# Reading an antibody interface on an Umezawaea immunity protein

The target is immunity protein 8 of a polymorphic toxin system from Umezawaea, or possibly one domain of it: MEASLFALVSVDDELAVFAYGMEIADGDKTDVVIYRRDPESRKTMFGLHESVARAVRFCSRHAQVKVLWLEDELDQRAEPA

The starting binder is an antibody Fv: VH: EVQLVESGGGLVQPGGSLRLSCAASGFTFSGHYMSWVRQAPGKGLEWVSVIRNSRNIYYADSVKGRFTISRHNSKNTLYLQMNSLRAEDTAVYYCARSDFVIDVWGQGTTVTVSS VL: DIVMTQSPSFLSASVGDRVTITCRASQGVIEDNIAWYQQKPGKAPKLLIYALDLLESGVPSRFSGSGSGTEFTLTISSLQPEDFATYYCQQLGPHRRLTFGQGTKLEIK

Folding the sequences together gives this model.
């Protein structure tokens, strides 16, 4: 089982983070968890999706987004400099 | 402007080796899955390999053991090392940004494997 | 691996026609991992549709995608002269393995 962190960012500005997510791969099965906190209302929203594409589809109702995969600290420690 | 520019294609004999490069610009290269996709003359598209990092590298069965995908993130460059080349490896090779779909394609570089 | 089979392999139609291209998966796939590409001779492919039915930016609204289970379609509601191309479906499997259909060449009468 492997987890990969990502951000959903604006297609126009990679610094504009819409949401954070995690893709969890376990054999042939994939789950995607999305976290978003509305900066105005401060409501926390979680989503569970069967794929990154589904998560992007869900978010496309609100903003045009793209995926930016994030390096985690464990991957950095496992790779030689 | 997002761009992918392949280079390193050419004519090579069967059993030979060739290294392809892909220069990326206009986006955060390190934050994306990158693929090689090939197309033999007059044929369809065939996925070859994908990389995100050292733990997320996958190959098509037809090239596993002969091809090695790699990247150098500070140089914004994707590589494909092709060894033990065969005639059926003759194709145009495309560099592709491929997080869940291919939304950016390069123009391709041509590899011809022939005696 | 999942095999994607397109039909028809060749299609000839007139400007203004409604055109449908079918892609069938050899087993069930995640529907939102289905995409469609257009390729004109001598050019790299271009993304048309992702996540089953979402249009890529700049793609005309005459293109649409649909399907479920193992059968997926690309529809062009009113064929235009610039739609002369080869079309590929694609699915994304486990471990980021991409699989393309064999292609459908669309010719305009």

The site combines a helix carrying A53, R54, V56 and R57, a strand running from K66 to W69, and scattered acidic residues such as E14, E23 and D75. Binder residues take H: for the heavy chain or L: for the light, numbered sequentially along each, while target residues have no prefix. All structures and outcomes here are computed predictions, and real binding may differ.

## Around W69

L:R96, in CDR-L3, forms a salt bridge with E23 and rests against W69. How would L:R96Y change predicted engagement with the target?

Prediction: It strengthens engagement, and this design becomes the running best. Tyrosine hydrogen-bonds to E23 and packs against both E23 and W69. A ring with a polar tip probably suits this half-aromatic, half-acidic spot better than a flexible charged chain.

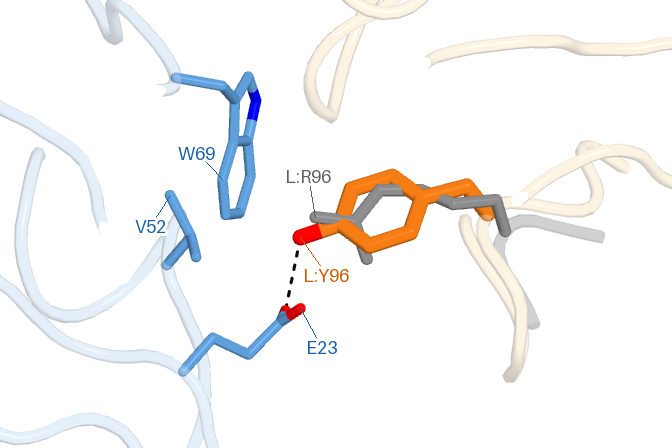
L:R96Y beside E23, V52 and W69, with the old side chain gray, the new one orange and target residues blue. These views use one predicted model apiece and draw its polar contacts as dashes; the discussion ignores those that don't recur across predictions.

Three residues meet W69: H:G31 through a backbone-to-backbone hydrogen bond, H:Y33 through packing, and CDR-H3's H:D99 through another hydrogen bond. Would you expect H:G31D, H:Y33L and H:D99S together to destabilise the complex?

Prediction: Yes, it is likely destabilised severely. No reliable binding pose emerges. Disturbing three partners of W69 may remove an anchor, but no single replacement can take the blame.

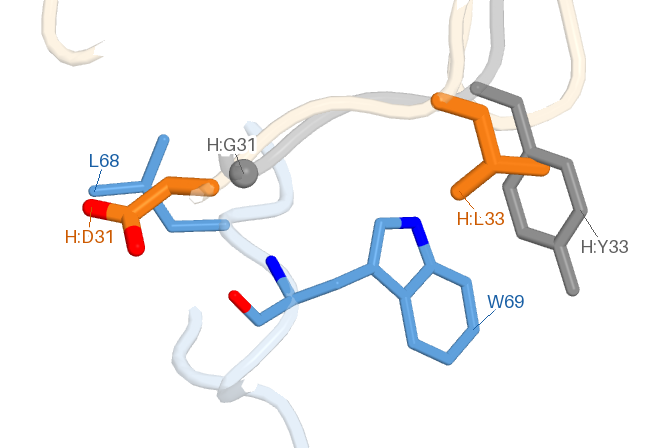
H:G31D and H:Y33L with L68 and W69.

## The helix and the edges of the site

L:Y50, a framework residue, only grazes V56. How is the computed thermodynamic favourability of binding affected by L:Y50I?

Prediction: It is essentially unaffected, so the running best stays. Isoleucine also just brushes V56, suggesting that the aromatic ring adds little. Elsewhere, H:H32 gains packing on L68 and L:N33 a hydrogen bond to S51, without evident benefit.

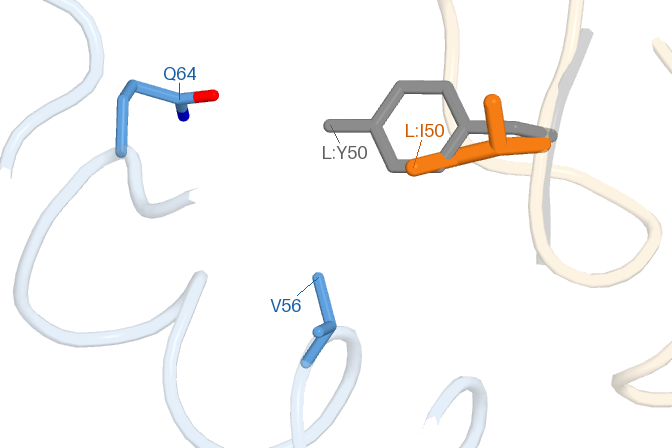
L:Y50I with V56 and Q64.

H:R55, in CDR-H2, forms salt bridges with D72 and D75. What is the verdict on H:R55Q: a help, a hindrance, or neither for predicted binding?

Prediction: Neither, really, and it is not kept. Glutamine finds no lasting partner. The lost bridges may be worth little because exposed charges interact about as well with water.

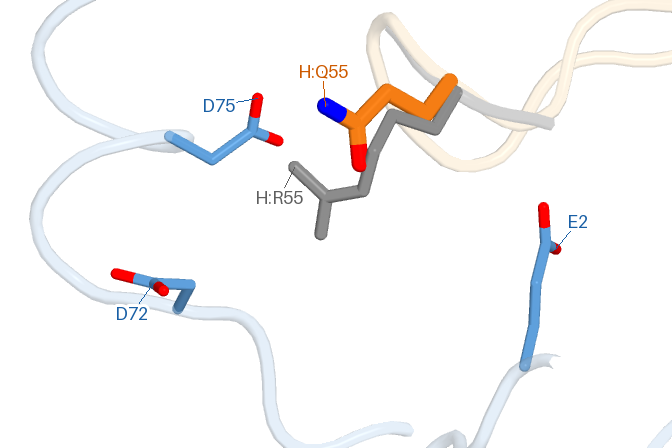
H:R55Q with E2, D72 and D75.

L:D32, in CDR-L1, packs against A53 and R54 and pairs with R54 and R57, but also sits near the negative E50. Is the L:D32E variant expected to bind more tightly than the running best?

Prediction: Yes, more tightly, and it is carried forward. Glutamate keeps both salt bridges, adds packing on R57 and escapes the close approach to E50. Its extra methylene probably places the charge better. Neighbouring L:E31 also pairs with R57 now, although CDR-H2 loses its bonds to E71 and L:A51 its backbone bond to R57.

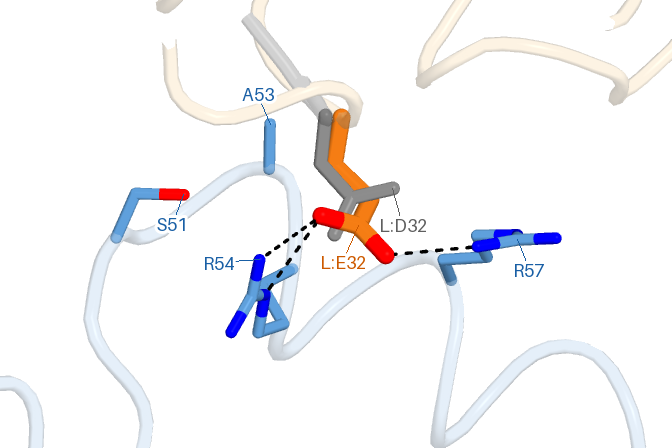
L:D32E with S51, A53, R54 and R57.

## The heavy-chain loops by L68 and D75

H:G31, in CDR-H1, bonds backbone to backbone with W69. Is the H:G31I variant predicted to be worse at binding than the running best?

Prediction: Yes, far worse, so glycine stays. The backbone bond survives and isoleucine reaches L68, but H:T28 and H:H32 both lose their packing there, and H:T28 loses its hydrogen bond to E14. New light-chain bonds to Q64 and G27 do not compensate. A side chain here seems to crowd out the rest of the loop.

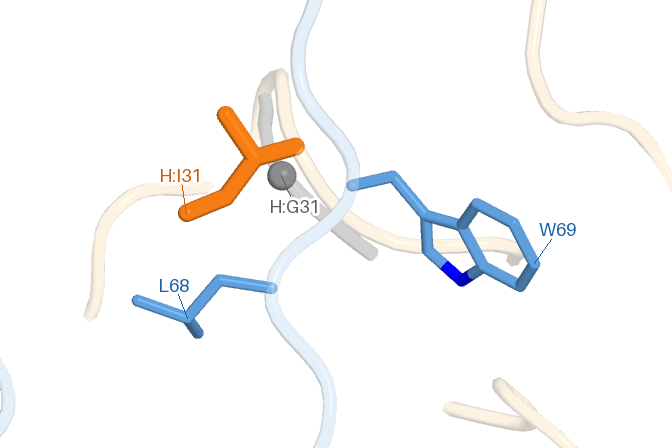
H:G31I with L68 and W69.

H:S54, in CDR-H2, makes only glancing contact with D75. How would H:S54G change modelled engagement?

Prediction: It leaves engagement about unchanged, and serine stays. Glycine has no consistent target contact, while H:R52 and H:N53 regain their bonds to E71. The serine hydroxyl appears dispensable.

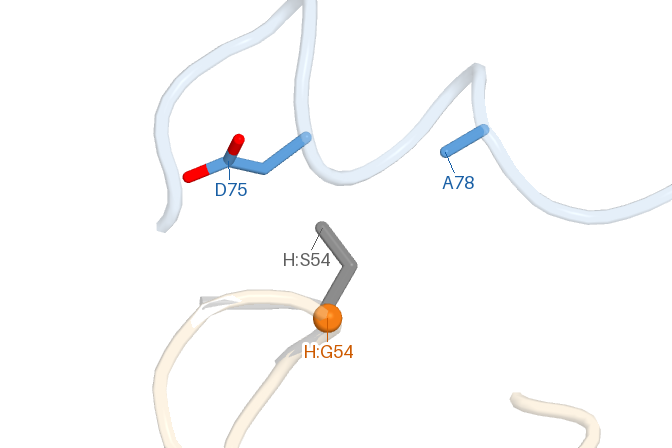
H:S54G with D75 and A78.

H:T28, in CDR-H1, hydrogen-bonds to E14 and leans on L68. Would you expect H:T28H to destabilise the complex?

Prediction: No, stability likely stays about the same, and the running best stands. Histidine still packs on L68, the link to E14 is a backbone hydrogen bond, and H:H32 adds its own bond to E14. The loop can apparently hold this acid without threonine's hydroxyl.

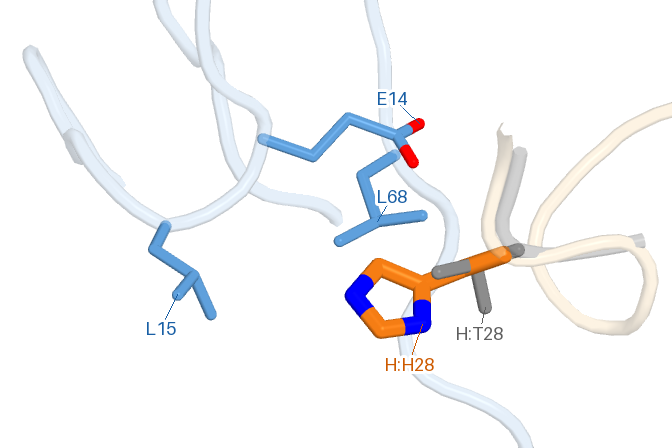
H:T28H with E14, L15 and L68.

## Along the helix, the rim and the W69 patch

L:L54, in CDR-L2, lies against R57 and S60. How is the computed thermodynamic favourability of binding affected by L:L54V?

Prediction: It is largely unaffected, so leucine remains. Valine touches the same two residues, while L:A51 settles against R57 and the heavy chain adds contacts with V67. A smaller aliphatic group seems enough to cover this part of the helix.

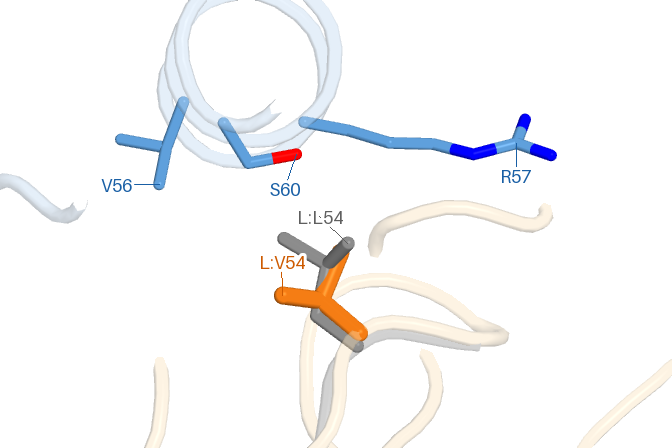
L:L54V with V56, R57 and S60.

Back in CDR-H2, H:S54 is still just brushing D75. Is H:S54N a predicted help, a hindrance, or neither?

Prediction: Neither, and it is set aside. Asparagine skims D75, A78 and E79 without gripping any. With serine, glycine and asparagine performing alike, this looks like a tolerant rim position.

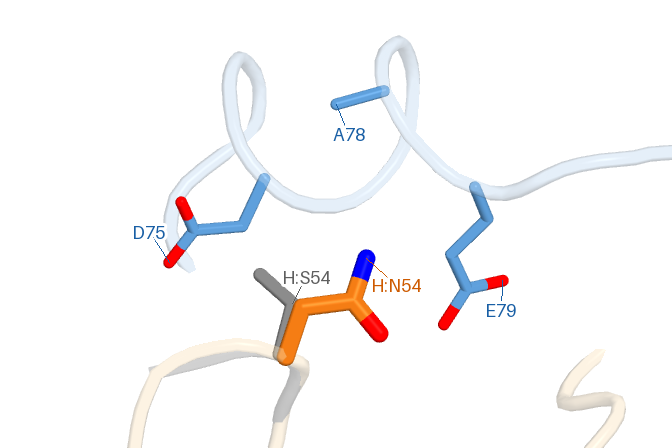
H:S54N with D75, A78 and E79.

L:Y96 hydrogen-bonds to E23 and packs against E23 and W69. Is the L:Y96H variant expected to bind more tightly than the running best?

Prediction: No, about as tightly, so tyrosine stays. Histidine reproduces all of those contacts, and L:H95 gains a bond to the G27 backbone. This supports the idea that the spot favours a hydrogen-bonding ring, whether phenol or imidazole.

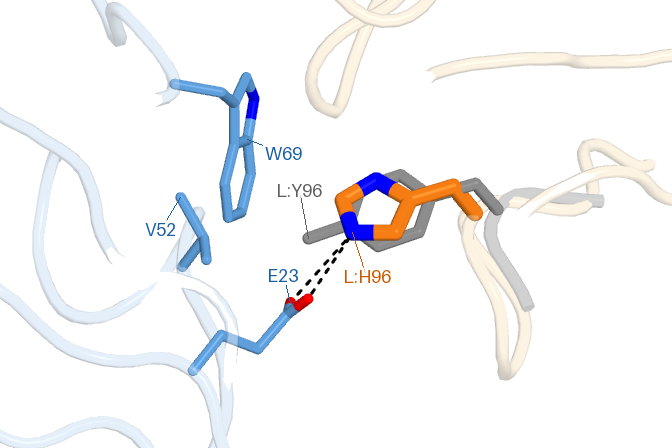
L:Y96H with E23, V52 and W69.

H:R52, in CDR-H2, bonds to S4 and lies against W69. H:F100, in CDR-H3, nestles among A53, V56 and V67, while L:P94, in CDR-L3, touches D28. Is a design combining H:R52L, H:F100I and L:P94L predicted to bind worse than the running best?

Prediction: Yes, much worse, and it is dropped. The leucines keep contact with W69 and D28, but the S4 bond disappears, and H:I100 touches V52 and A53 without reaching V56 or V67. The binder shifts, losing the L:E31 bridge to R57 and H:H32's packing on L68. An underfilled hydrophobic patch is one plausible cause, though the three effects cannot be separated.

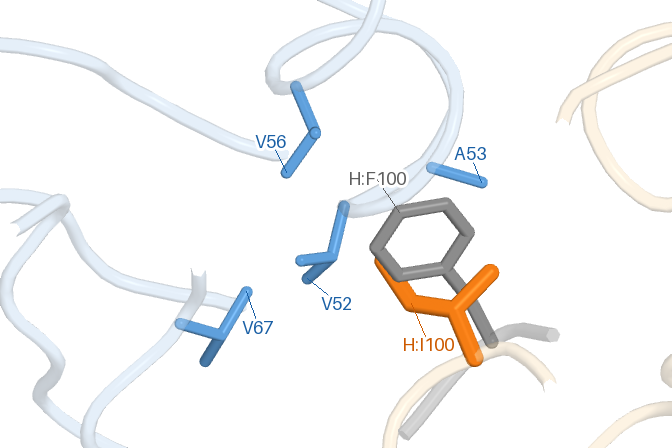
H:F100I with V52, A53, V56 and V67.

## The acidic rim and the R57 face

In the running best, H:R55 now lies against E2 and forms a salt bridge with it. How would H:R55S change predicted engagement?

Prediction: It leaves engagement about where it was, and arginine stays. Serine hardly reaches E2, the pose moves, and H:R52 and H:N53 pick up E71. As with glutamine, losing this charge costs little, perhaps because neighbours can engage other acids.

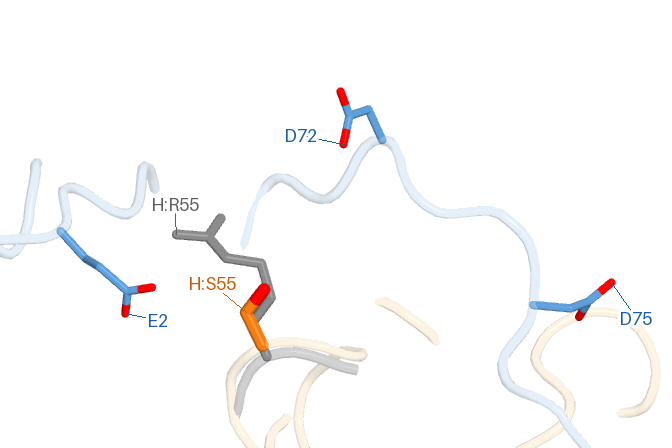
H:R55S with E2, D72 and D75.

L:L54 still covers R57 and S60 on the helix. Would you expect L:L54F to destabilise the complex?

Prediction: Yes, it is likely destabilised, so the replacement is discarded. Phenylalanine touches the same residues and L:A51 packs on R57, but L:E31 loses its salt bridge to that arginine. Since valine is tolerated, the ring's bulk may be disturbing how R57 meets its acidic partners.

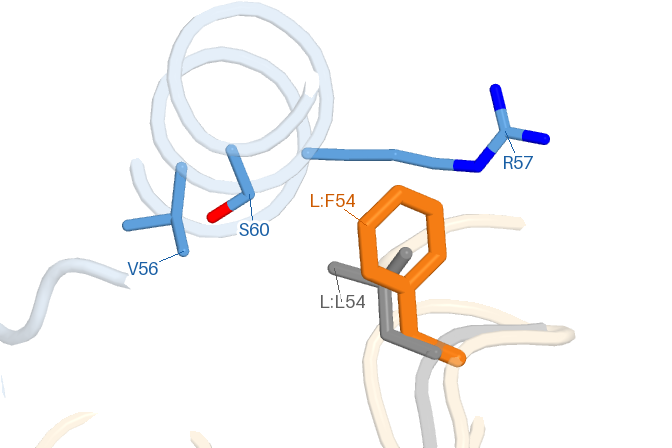
L:L54F with V56, R57 and S60.

## Across both chains

H:T28 bonds to E14 and packs on L68, H:S54 grazes D75, and L:L92, in CDR-L3, has no persistent target contact. How is the computed thermodynamic favourability of binding affected by H:T28I, H:S54G and L:L92V together?

Prediction: It goes up, and all three enter the running best. H:I28 packs against both E14 and L68 and bonds to E14 through its backbone. H:H32 also bonds to E14, while H:R55 lets go of E2. Neither H:G54 nor L:V92 holds the target. Extra packing by isoleucine is a plausible explanation, as H:S54G alone was neutral, but neither H:T28I nor L:L92V is tested on its own.

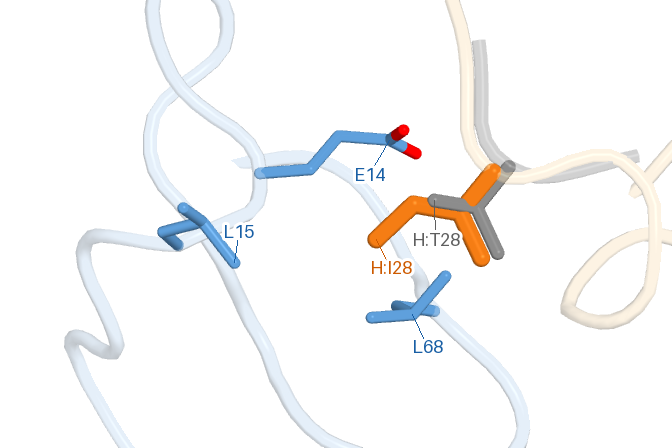
H:T28I with E14, L15 and L68.

H:R52 hydrogen-bonds to S4 and rests against W69. What is the verdict on H:R52P for predicted binding: help, hindrance, or neither?

Prediction: A hindrance, so arginine stays. Proline keeps neither contact, H:N53 loses its bond to D75, and H:H32 comes off L68. H:R55 takes up S4 and E23, but that is not enough. Proline probably lacks the necessary reach and may also distort the loop.

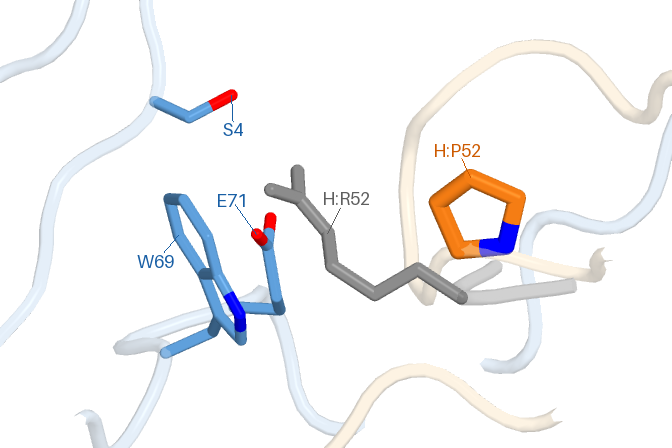
H:R52P with S4, W69 and E71.

H:N56, in CDR-H2, bonds to E2, L:E32 packs against the helix and bridges R54 and R57, and L:P94 touches D28. Is a design with H:N56T, L:E32S and L:P94L expected to bind more tightly than the running best?

Prediction: No, less tightly, and it is not kept. Threonine loses E2, while leucine still touches D28. Serine retains packing on A53 and R54 but forms neither salt bridge, and L:E31 loses R57 too, although L:A51 gains contacts there. Weaker charge pairing is a likely contributor, but this combination cannot prove it.

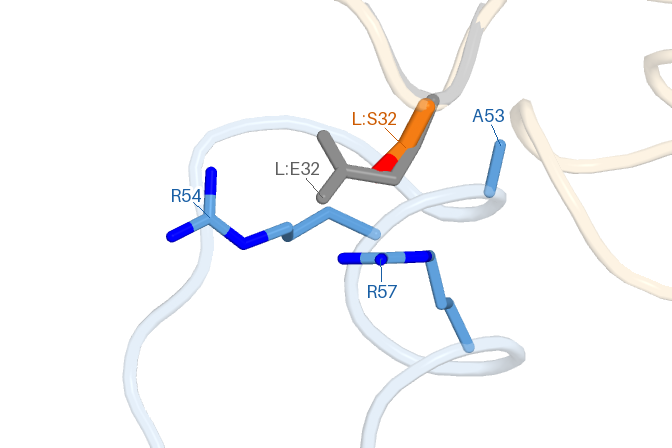
L:E32S with A53, R54 and R57.

## What this target wants

The best design overall carries H:T28I, H:S54G, L:D32E, L:L92V and L:R96Y. It has a confidently modelled interface and is predicted to bind far better than the start.

Its sequence is: VH: EVQLVESGGGLVQPGGSLRLSCAASGFIFSGHYMSWVRQAPGKGLEWVSVIRNGRNIYYADSVKGRFTISRHNSKNTLYLQMNSLRAEDTAVYYCARSDFVIDVWGQGTTVTVSS VL: DIVMTQSPSFLSASVGDRVTITCRASQGVIEENIAWYQQKPGKAPKLLIYALDLLESGVPSRFSGSGSGTEFTLTISSLQPEDFATYYCQQVGPHYRLTFGQGTKLEIK

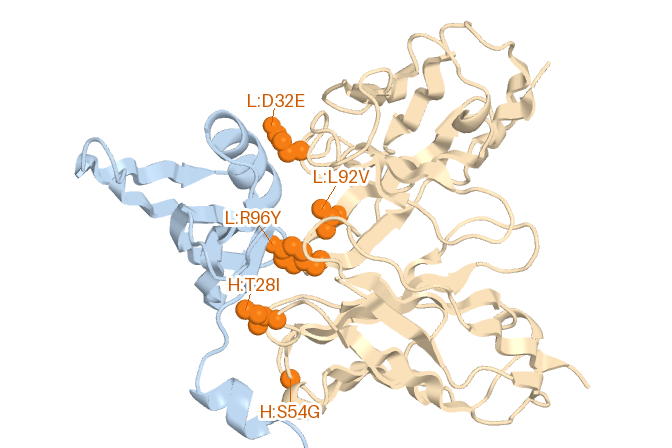
The final complex, with the target pale blue, the binder pale orange and side chains that differ from the start as orange spheres.

Around W69, the predictions favour a hydrogen-bonding ring at L:96, either tyrosine or histidine, that also reaches E23. They favour glycine at H:31 and a long arginine at H:52 spanning S4 and W69. H:Y33 and H:D99 complete this patch, and H:F100 fills the hydrophobic surface between helix and strand. These three are sensible to keep, though each is replaced only in combination.

On the helix, the predictions favour acids facing R54 and R57, with glutamate ahead of aspartate at L:32 and support from L:E31 and L:D53. Leucine or valine suits L:54. Beside E14 and L68, isoleucine at H:28 belongs to the best combination, with its own share uncertain. L:50, H:54 and H:55 tolerate the replacements tried and offer little predicted gain.

The predictions argue against bulk at H:31, proline at H:52, phenylalanine at L:54, and combinations that strip away several partners of W69 or the acids around R57.